Target, a galactosyltransferase C-terminal domain-containing protein from Reichenbachiella (possibly one domain of it): MFFFKKKKALDKSPLLKDPEIKRKVSFCISHKNRFEQLSKTLEVNLKDNLDLRDQIEFILTDFNDDETIKNWIFDNFKSYLEDGYLKYFHSPDMPKFHMSAAKNACHNMGQGAILVSLDCDNYTGKNGGQFVLDNFESHAQNIVLWQFSKIKRDGSHGRISVTRDVYHQLGGYNESFHEMGYQDDDFMKRAMALGAKQVKRKDPDYNKTIPNDKYEPVNMSYEKMRDANKAVSNKNIKAKQLHANQGKYLVNNFYQLNTQGELVKTDKPKVNP

Starting design, a 76-residue minibinder: MLSDRVRGKRVVGRIDDDDFILQDEDGREERLDLDDPDNDLDFEDIYYVAEQVAGLSHDEQDDFLLDFLEAYDRRQ

Predicted starting complex, target first:
Amino acid sequence: MFFFKKKKALDKSPLLKDPEIKRKVSFCISHKNRFEQLSKTLEVNLKDNLDLRDQIEFILTDFNDDETIKNWIFDNFKSYLEDGYLKYFHSPDMPKFHMSAAKNACHNMGQGAILVSLDCDNYTGKNGGQFVLDNFESHAQNIVLWQFSKIKRDGSHGRISVTRDVYHQLGGYNESFHEMGYQDDDFMKRAMALGAKQVKRKDPDYNKTIPNDKYEPVNMSYEKMRDANKAVSNKNIKAKQLHANQGKYLVNNFYQLNTQGELVKTDKPKVNP
Amino acid sequence: MLSDRVRGKRVVGRIDDDDFILQDEDGREERLDLDDPDNDLDFEDIYYVAEQVAGLSHDEQDDFLLDFLEAYDRRQ
């Protein structure tokens, strides 16, 4: 089994020092049917990062087909749209939620040196974007940053950050997976196979989630999807097939909210490994 | 302590290289997936376990898994 022979450290990304990259960190938020949570977290997260407003962007990709979220964004956050601190995209291409496809759709619109997966029910913490940037800058080699809490199943475990060049070298989250399960583990394992160092941070100021009044247990259908996805992940990594999707994504149609309140067809940025 | 989950149990099968089916003295089966984030194992340690158990009988896997997790617990 060859995956244990990866010893080469991945060099720190040149994107961290690229003067053409104005926003260093992209918080990538995928939304479908989570407005209750998003309505609690988005404004807090935007306000918590204003000290670095010129270096951070929030990318919200909304897969709901009604205009509730679009109108809410325009009515309440227009000033953030005007300087690019917040960007809103709609796509009609996800009638059934697919976790890998949703994350890729949002990450593929990110222009930061670092892409952060940020769930709708998560808080960045005060200056959480600076915390992310500091972690990437303080290590001699490129990293995959995983922020989570010690609380089991509190929804914090999806917060994974990589540099944008690593994201594209990996081809993103594997969309050949079933809709949910193991996509995060697979992504991190493939980053480490490229030579990124895994960095785990459990800092309570930067990993909080919405308190959950109800706990929904994991069901058998989820466990079967996760196990099937894990088997695919292990097979691919053993074969050194680290680049997912081959440039073919499930979500291809994006509409960006402009400062006049209109959704305008926009092209997905070109992905070239 | 992760070693407590394997102490006194037998490996009776595997779902994957790092995902074990354990059986206690009463015959009850439980799953130990080393990849579970709640276990907080480093992926390098998980890969090491998977490599080592690939050539072992179930009885040898019992001994290896207990010894590895006891050593891991001592490092914590």

The site is largely basic. Target K189, K200, K202, R226, K230 and K238 pair with aspartates on the binder's strands and loops, while target E223 and D227 meet binder R31. The binder's second helix rests on target M188, K189 and M192 and on F3 and F4 near the target's N terminus. Every structure here, and every gain, loss or tie, is computed rather than measured. Each variant is built on the best design so far, called the parent.

With R31E/D35E/D42E, binding is expected to decrease relative to the parent. The variant has no reliable pose, so only the old contacts are available as a guide. Binder R31, on the third strand, pairs with target E223 and D227, which a glutamate would probably repel. The two loop substitutions keep their charge but lengthen the side chain, possibly upsetting the contacts of D35 with target Y182, K189 and K230, and of D42 with target K200.

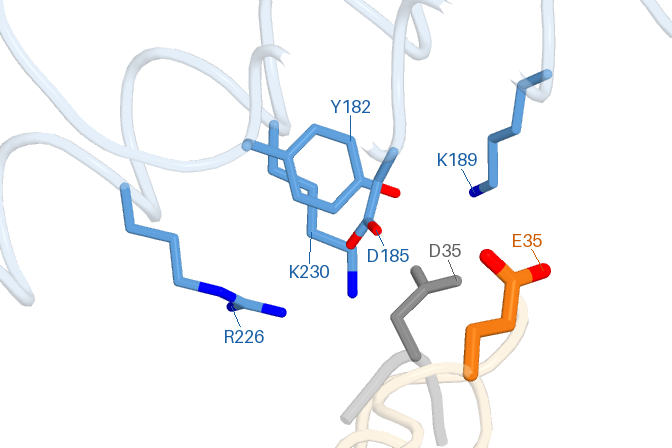
D35E near target Y182, D185, K189, R226 and K230, with the variant laid onto the parent's pose, the old side chain gray, the new one orange and target residues blue. Only one of the repeated predictions is pictured each time, with dashes for its possible hydrogen bonds; some don't hold up in repeat predictions, and the text doesn't count them.

With D33N/A50S/E51I in place, predicted binding falls, and the binder's placement becomes uncertain. Its D33, on the third strand, forms salt bridges with target R226 and K230, so losing that charge is a plausible cause. On the second helix, A50 only grazes target M1 and E51 lies against target F4, and their contribution cannot be separated out.

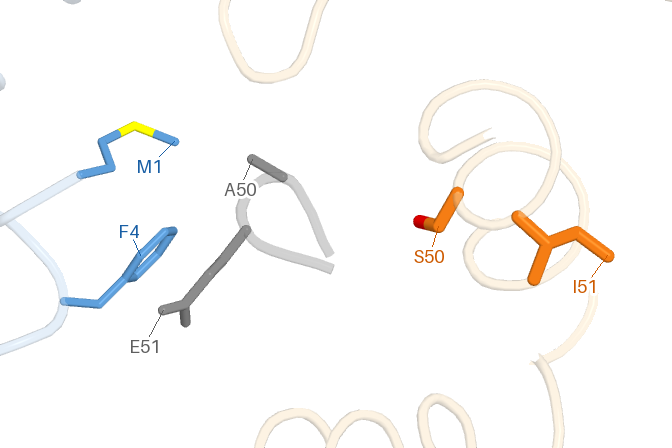
E51I and A50S near target M1 and F4, with the variant laid onto the parent's pose.

For R31F/D36Y/Y47F, the computed verdict is weaker binding, with no dependable model of the complex. A phenylalanine at binder position 31 cannot keep the salt bridges to target E223 and D227. Loop residue D36 only brushes target R226, and helical Y47, which sits against target F3, F4 and K189, loses just its hydroxyl. The missing arginine seems the likeliest cost.

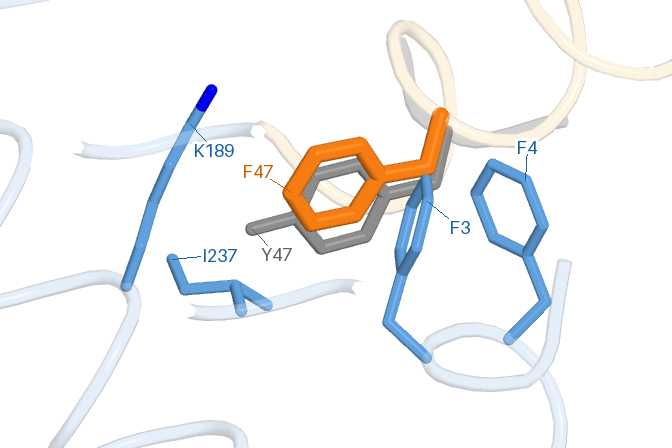
Y47F near target F3, F4, K189 and I237, with the variant laid onto the parent's pose.

The D17S/D42F/E51W variant is expected to bind less well than the parent, and its pose is unresolved. It removes the binder loop charges that pair with target K238 and K200. A tryptophan at 51 could in principle stack on target F4, but any such benefit is not enough here.

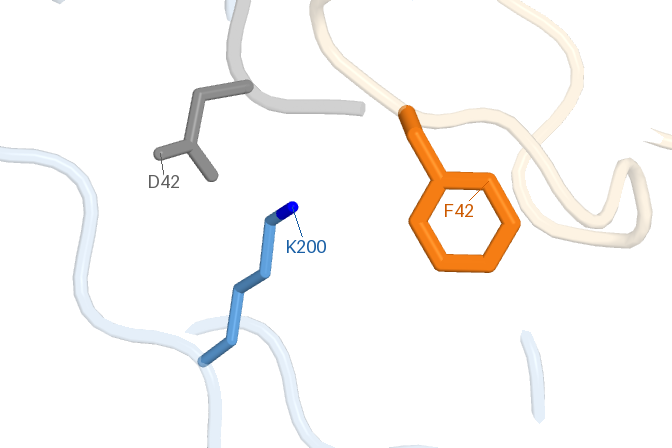
D42F near target K200, with the variant laid onto the parent's pose.

With D35Q/D38N/E44I, modelled binding stays about level, though the binder adopts a different pose. Its Q35 lies against target M192 instead of engaging Y182, K189 and K230, and N38 gives up the loop's contact with target K152. Helical position 44 goes from grazing target M192 to resting on target W146 and I151. New packing may offset the lost salt bridges, but a tie does not replace the parent.

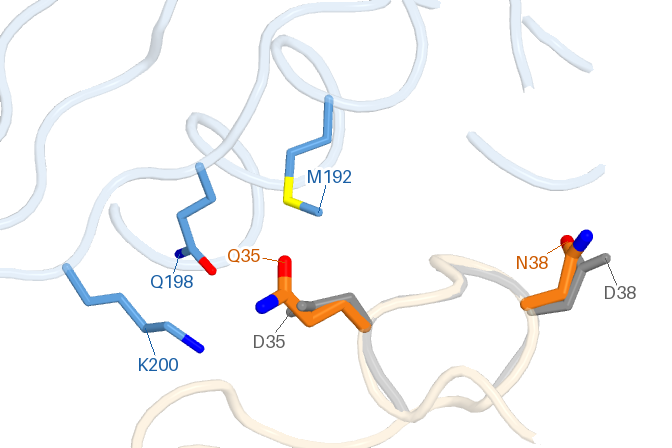
D35Q and D38N near target M192, Q198 and K200, with the old binder laid onto the new pose.

The prediction for D40N/F43L/E51Q is worsened binding, and the complex cannot be modelled with confidence. Binder loop residue D40 loses the charge that pairs with target K200 and K202. On the second helix, leucine changes the shape presented to target M188, K189 and M192, and glutamine neutralizes the residue beside target F4. Any of these could contribute.

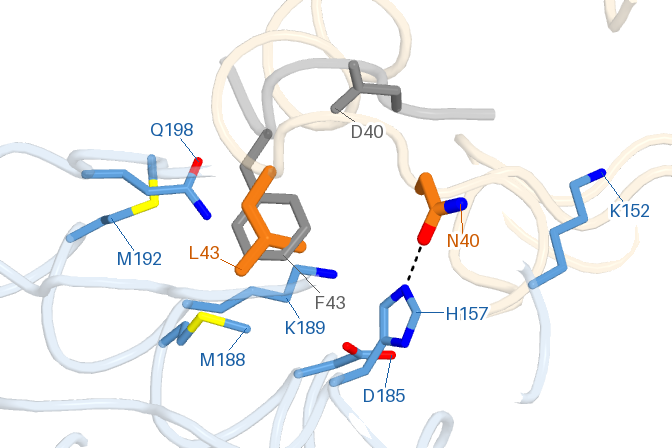
F43L and D40N near target K152, H157, D185, M188, K189, M192 and Q198.

Once D33Y/L41D is introduced, binding is expected to drop, and no clear pose emerges. As with D33N, the binder loses a carboxylate facing target R226 and K230, this time for a bulky ring. Its L41 hydrogen bonds to target K200 through the backbone, so any harm from aspartate there may come through the loop's shape.

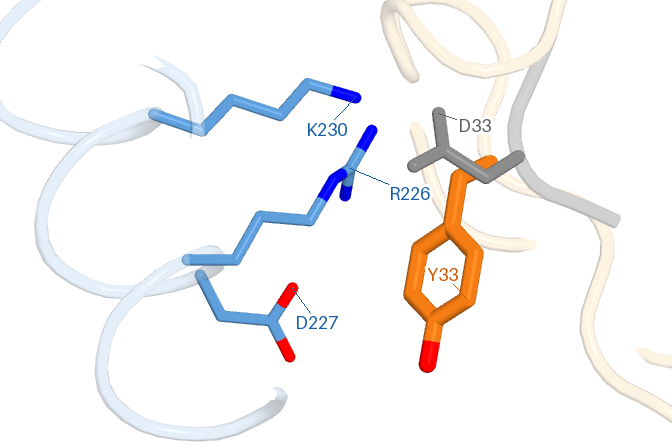
D33Y near target R226, D227 and K230, with the variant laid onto the parent's pose.

With D17Q/D42S in place, predicted binding declines and the binder's position is again in doubt. Both new side chains are small or polar enough to suit an exposed loop, but neither can form a salt bridge with target K238 or K200. This suggests that charge matters at one or both positions.

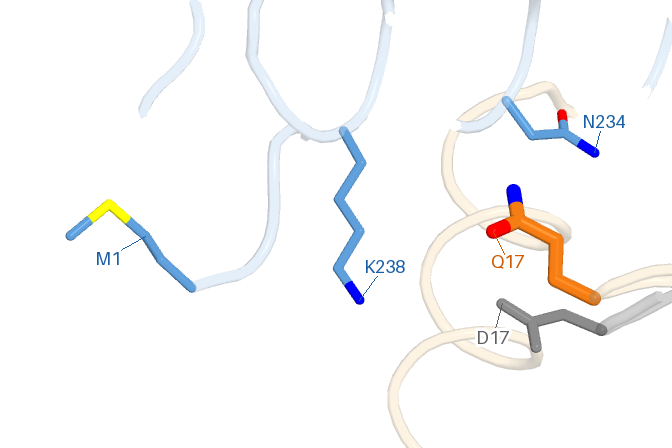
D17Q near target M1, N234 and K238.

For D16T/D36R/L56M, the computed verdict is improved binding. Binder R36 forms a salt bridge with target E223 and lies along R226, despite their shared positive charge. On the first strand, T16 only skims target K230 and N234, where D16 had a hydrogen bond to N234, and position 56 makes no lasting contact before or after.

Elsewhere, binder D35 gains packing on target K230, and E51 on target F2. The D17 bridge to target K238, the L41 bond to target K200 and the Y47 contact with target F3 all disappear. R36 is the most likely source of the gain, although it is not tested alone. This variant becomes the parent.

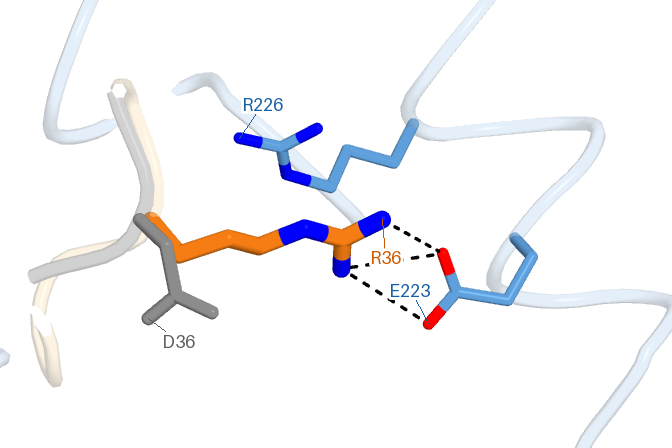
D36R near target E223 and R226.

With R31K/Y47R, binding is expected to decrease sharply, and no trustworthy pose is found. Lysine keeps the charge with which binder R31 meets target D227, but has less reach and a different hydrogen-bonding geometry. Arginine at 47 replaces a ring lying on target F4 and K189, and its charge may be unwelcome beside that lysine.

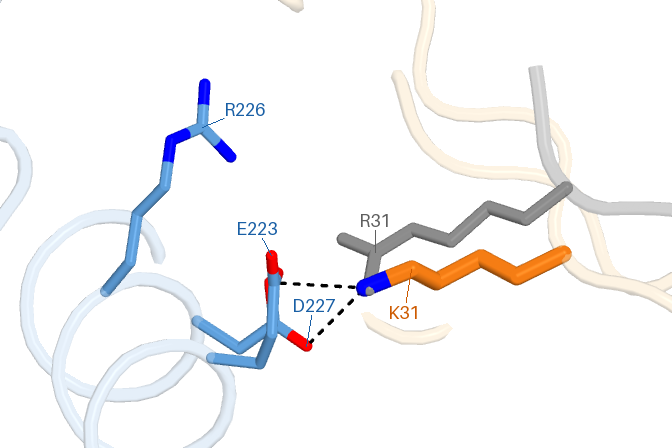
R31K near target E223, R226 and D227.

With D35L/D42V/F43W in place, modelled binding falls steeply, leaving the docking uncertain. Leucine and valine cannot keep the binder's polar links to target Y182, K189, K230 and K200. Tryptophan may also crowd the surface formed by target D185, M188, K189, M192 and Q198. Since the D35Q variant held level, losing the charge at 35 is unlikely to be the whole explanation.

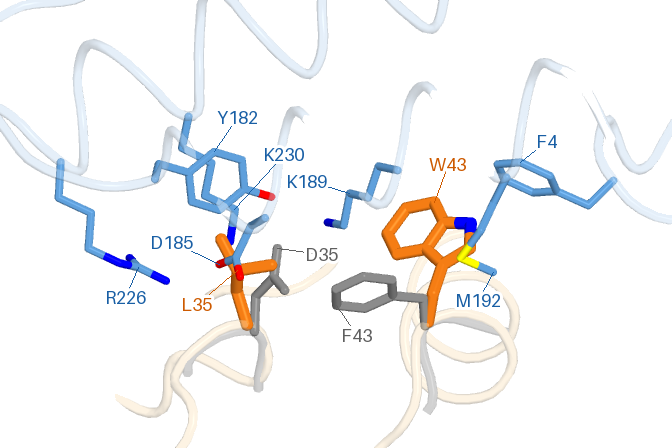
D35L and F43W near target F4, Y182, D185, K189, M192, R226 and K230, with the variant laid onto the parent's pose.

The prediction for F43M/Y47M/Y48E is greatly improved binding, with a shifted pose. Binder M43 keeps the phenylalanine's contacts with target D185, M188, K189 and M192, though not Q198. M47 leaves target F4 and settles on K189, M192 and A193, while position 48 goes from barely reaching target F2 to lying against F4.

Binder T16 now packs against target N234, D17 regains K238, and D18 pairs with K189. In exchange, binder P37 leaves target W146 and H157, and D38 leaves K152. Flexible methionines may fit this helical surface better than rigid rings and let the acidic loop seat more closely, but the credit belongs to the set. All three substitutions pass into the new parent.

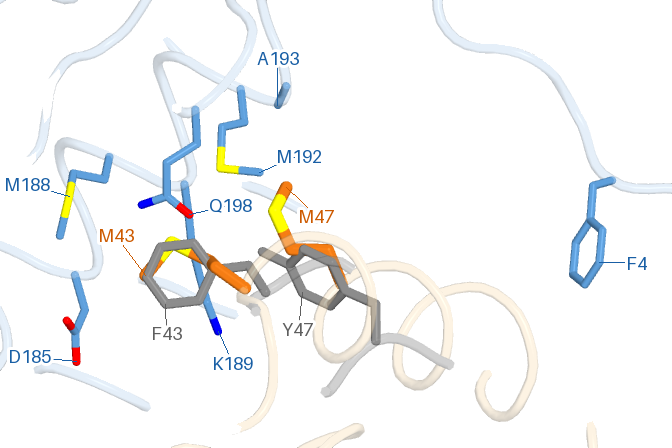
F43M and Y47M near target F4, D185, M188, K189, M192, A193 and Q198.

The D17K/D42R/M47Q variant is expected to bind far more weakly than this parent, and it lacks a credible pose. The charge reversals put positive binder side chains opposite target K238 and K200, probably turning attraction into repulsion. Glutamine is close to methionine in size, but its polar amide seems less suited to target M192 and A193.

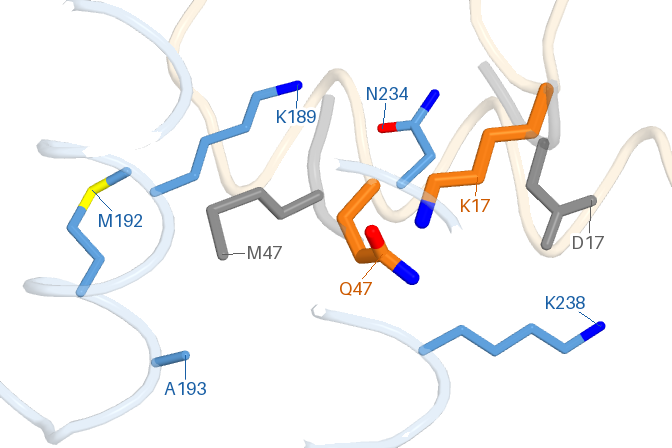
M47Q and D17K near target K189, M192, A193, N234 and K238.

With Q61I/F64Y in place, predicted binding rises. Both positions lie on the binder's third helix, and neither holds a contact with the target before or after. Binder D18 gains a hydrogen bond to target N234, but the contacts do not explain how these distant substitutions help. Both are kept.

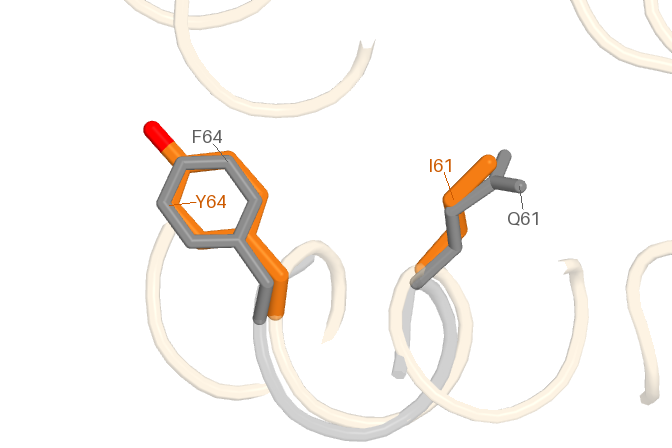
F64Y and Q61I, with no target residue close enough to be drawn.

This last variant is the best overall. It carries D16T/D36R/F43M/Y47M/Y48E/L56M/Q61I/F64Y, has a confidently modelled interface and is predicted to bind far better than the starting design.

Final design: MLSDRVRGKRVVGRITDDDFILQDEDGREERLDLDRPDNDLDMEDIMEVAEQVAGMSHDEIDDYLLDFLEAYDRRQ

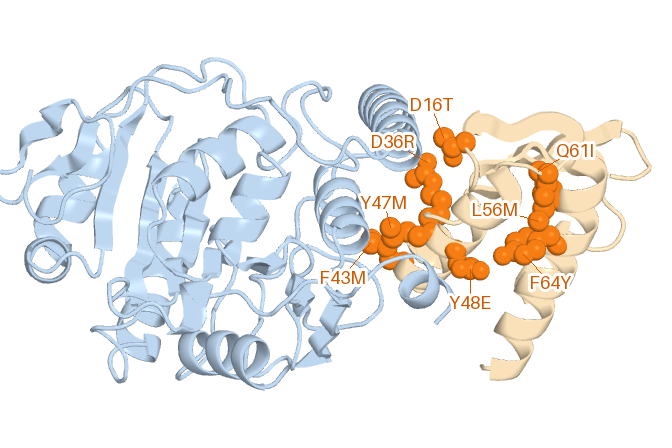
The whole final complex, with the target pale blue, the binder pale orange and the side chains that differ from the start as orange spheres.

The predictions favor a binder that meets this target's basic residues with aspartates. Binder D18, D19, D33 and D35 gather around target K230, with D18 and D35 also reaching K189 and D33 reaching R226. At the edges, binder D17 pairs with target K238 and D42 with K200. Hydrogen bonds run from binder T16 and D18 to target N234, and from D35 to target Y182. Positive charge is favored opposite the target's acidic spots, with binder R31 facing D227 and R36 facing E223.

At binder positions 43 and 47, the predictions favor flexible, nonpolar methionines over the target patch of M188, K189, M192 and A193. They disfavor variants with leucine or tryptophan at 43, with phenylalanine, arginine or glutamine at 47, or with any tested replacement of R31, D33 or D42. Because every variant combines substitutions, these are tendencies across groups rather than isolated effects.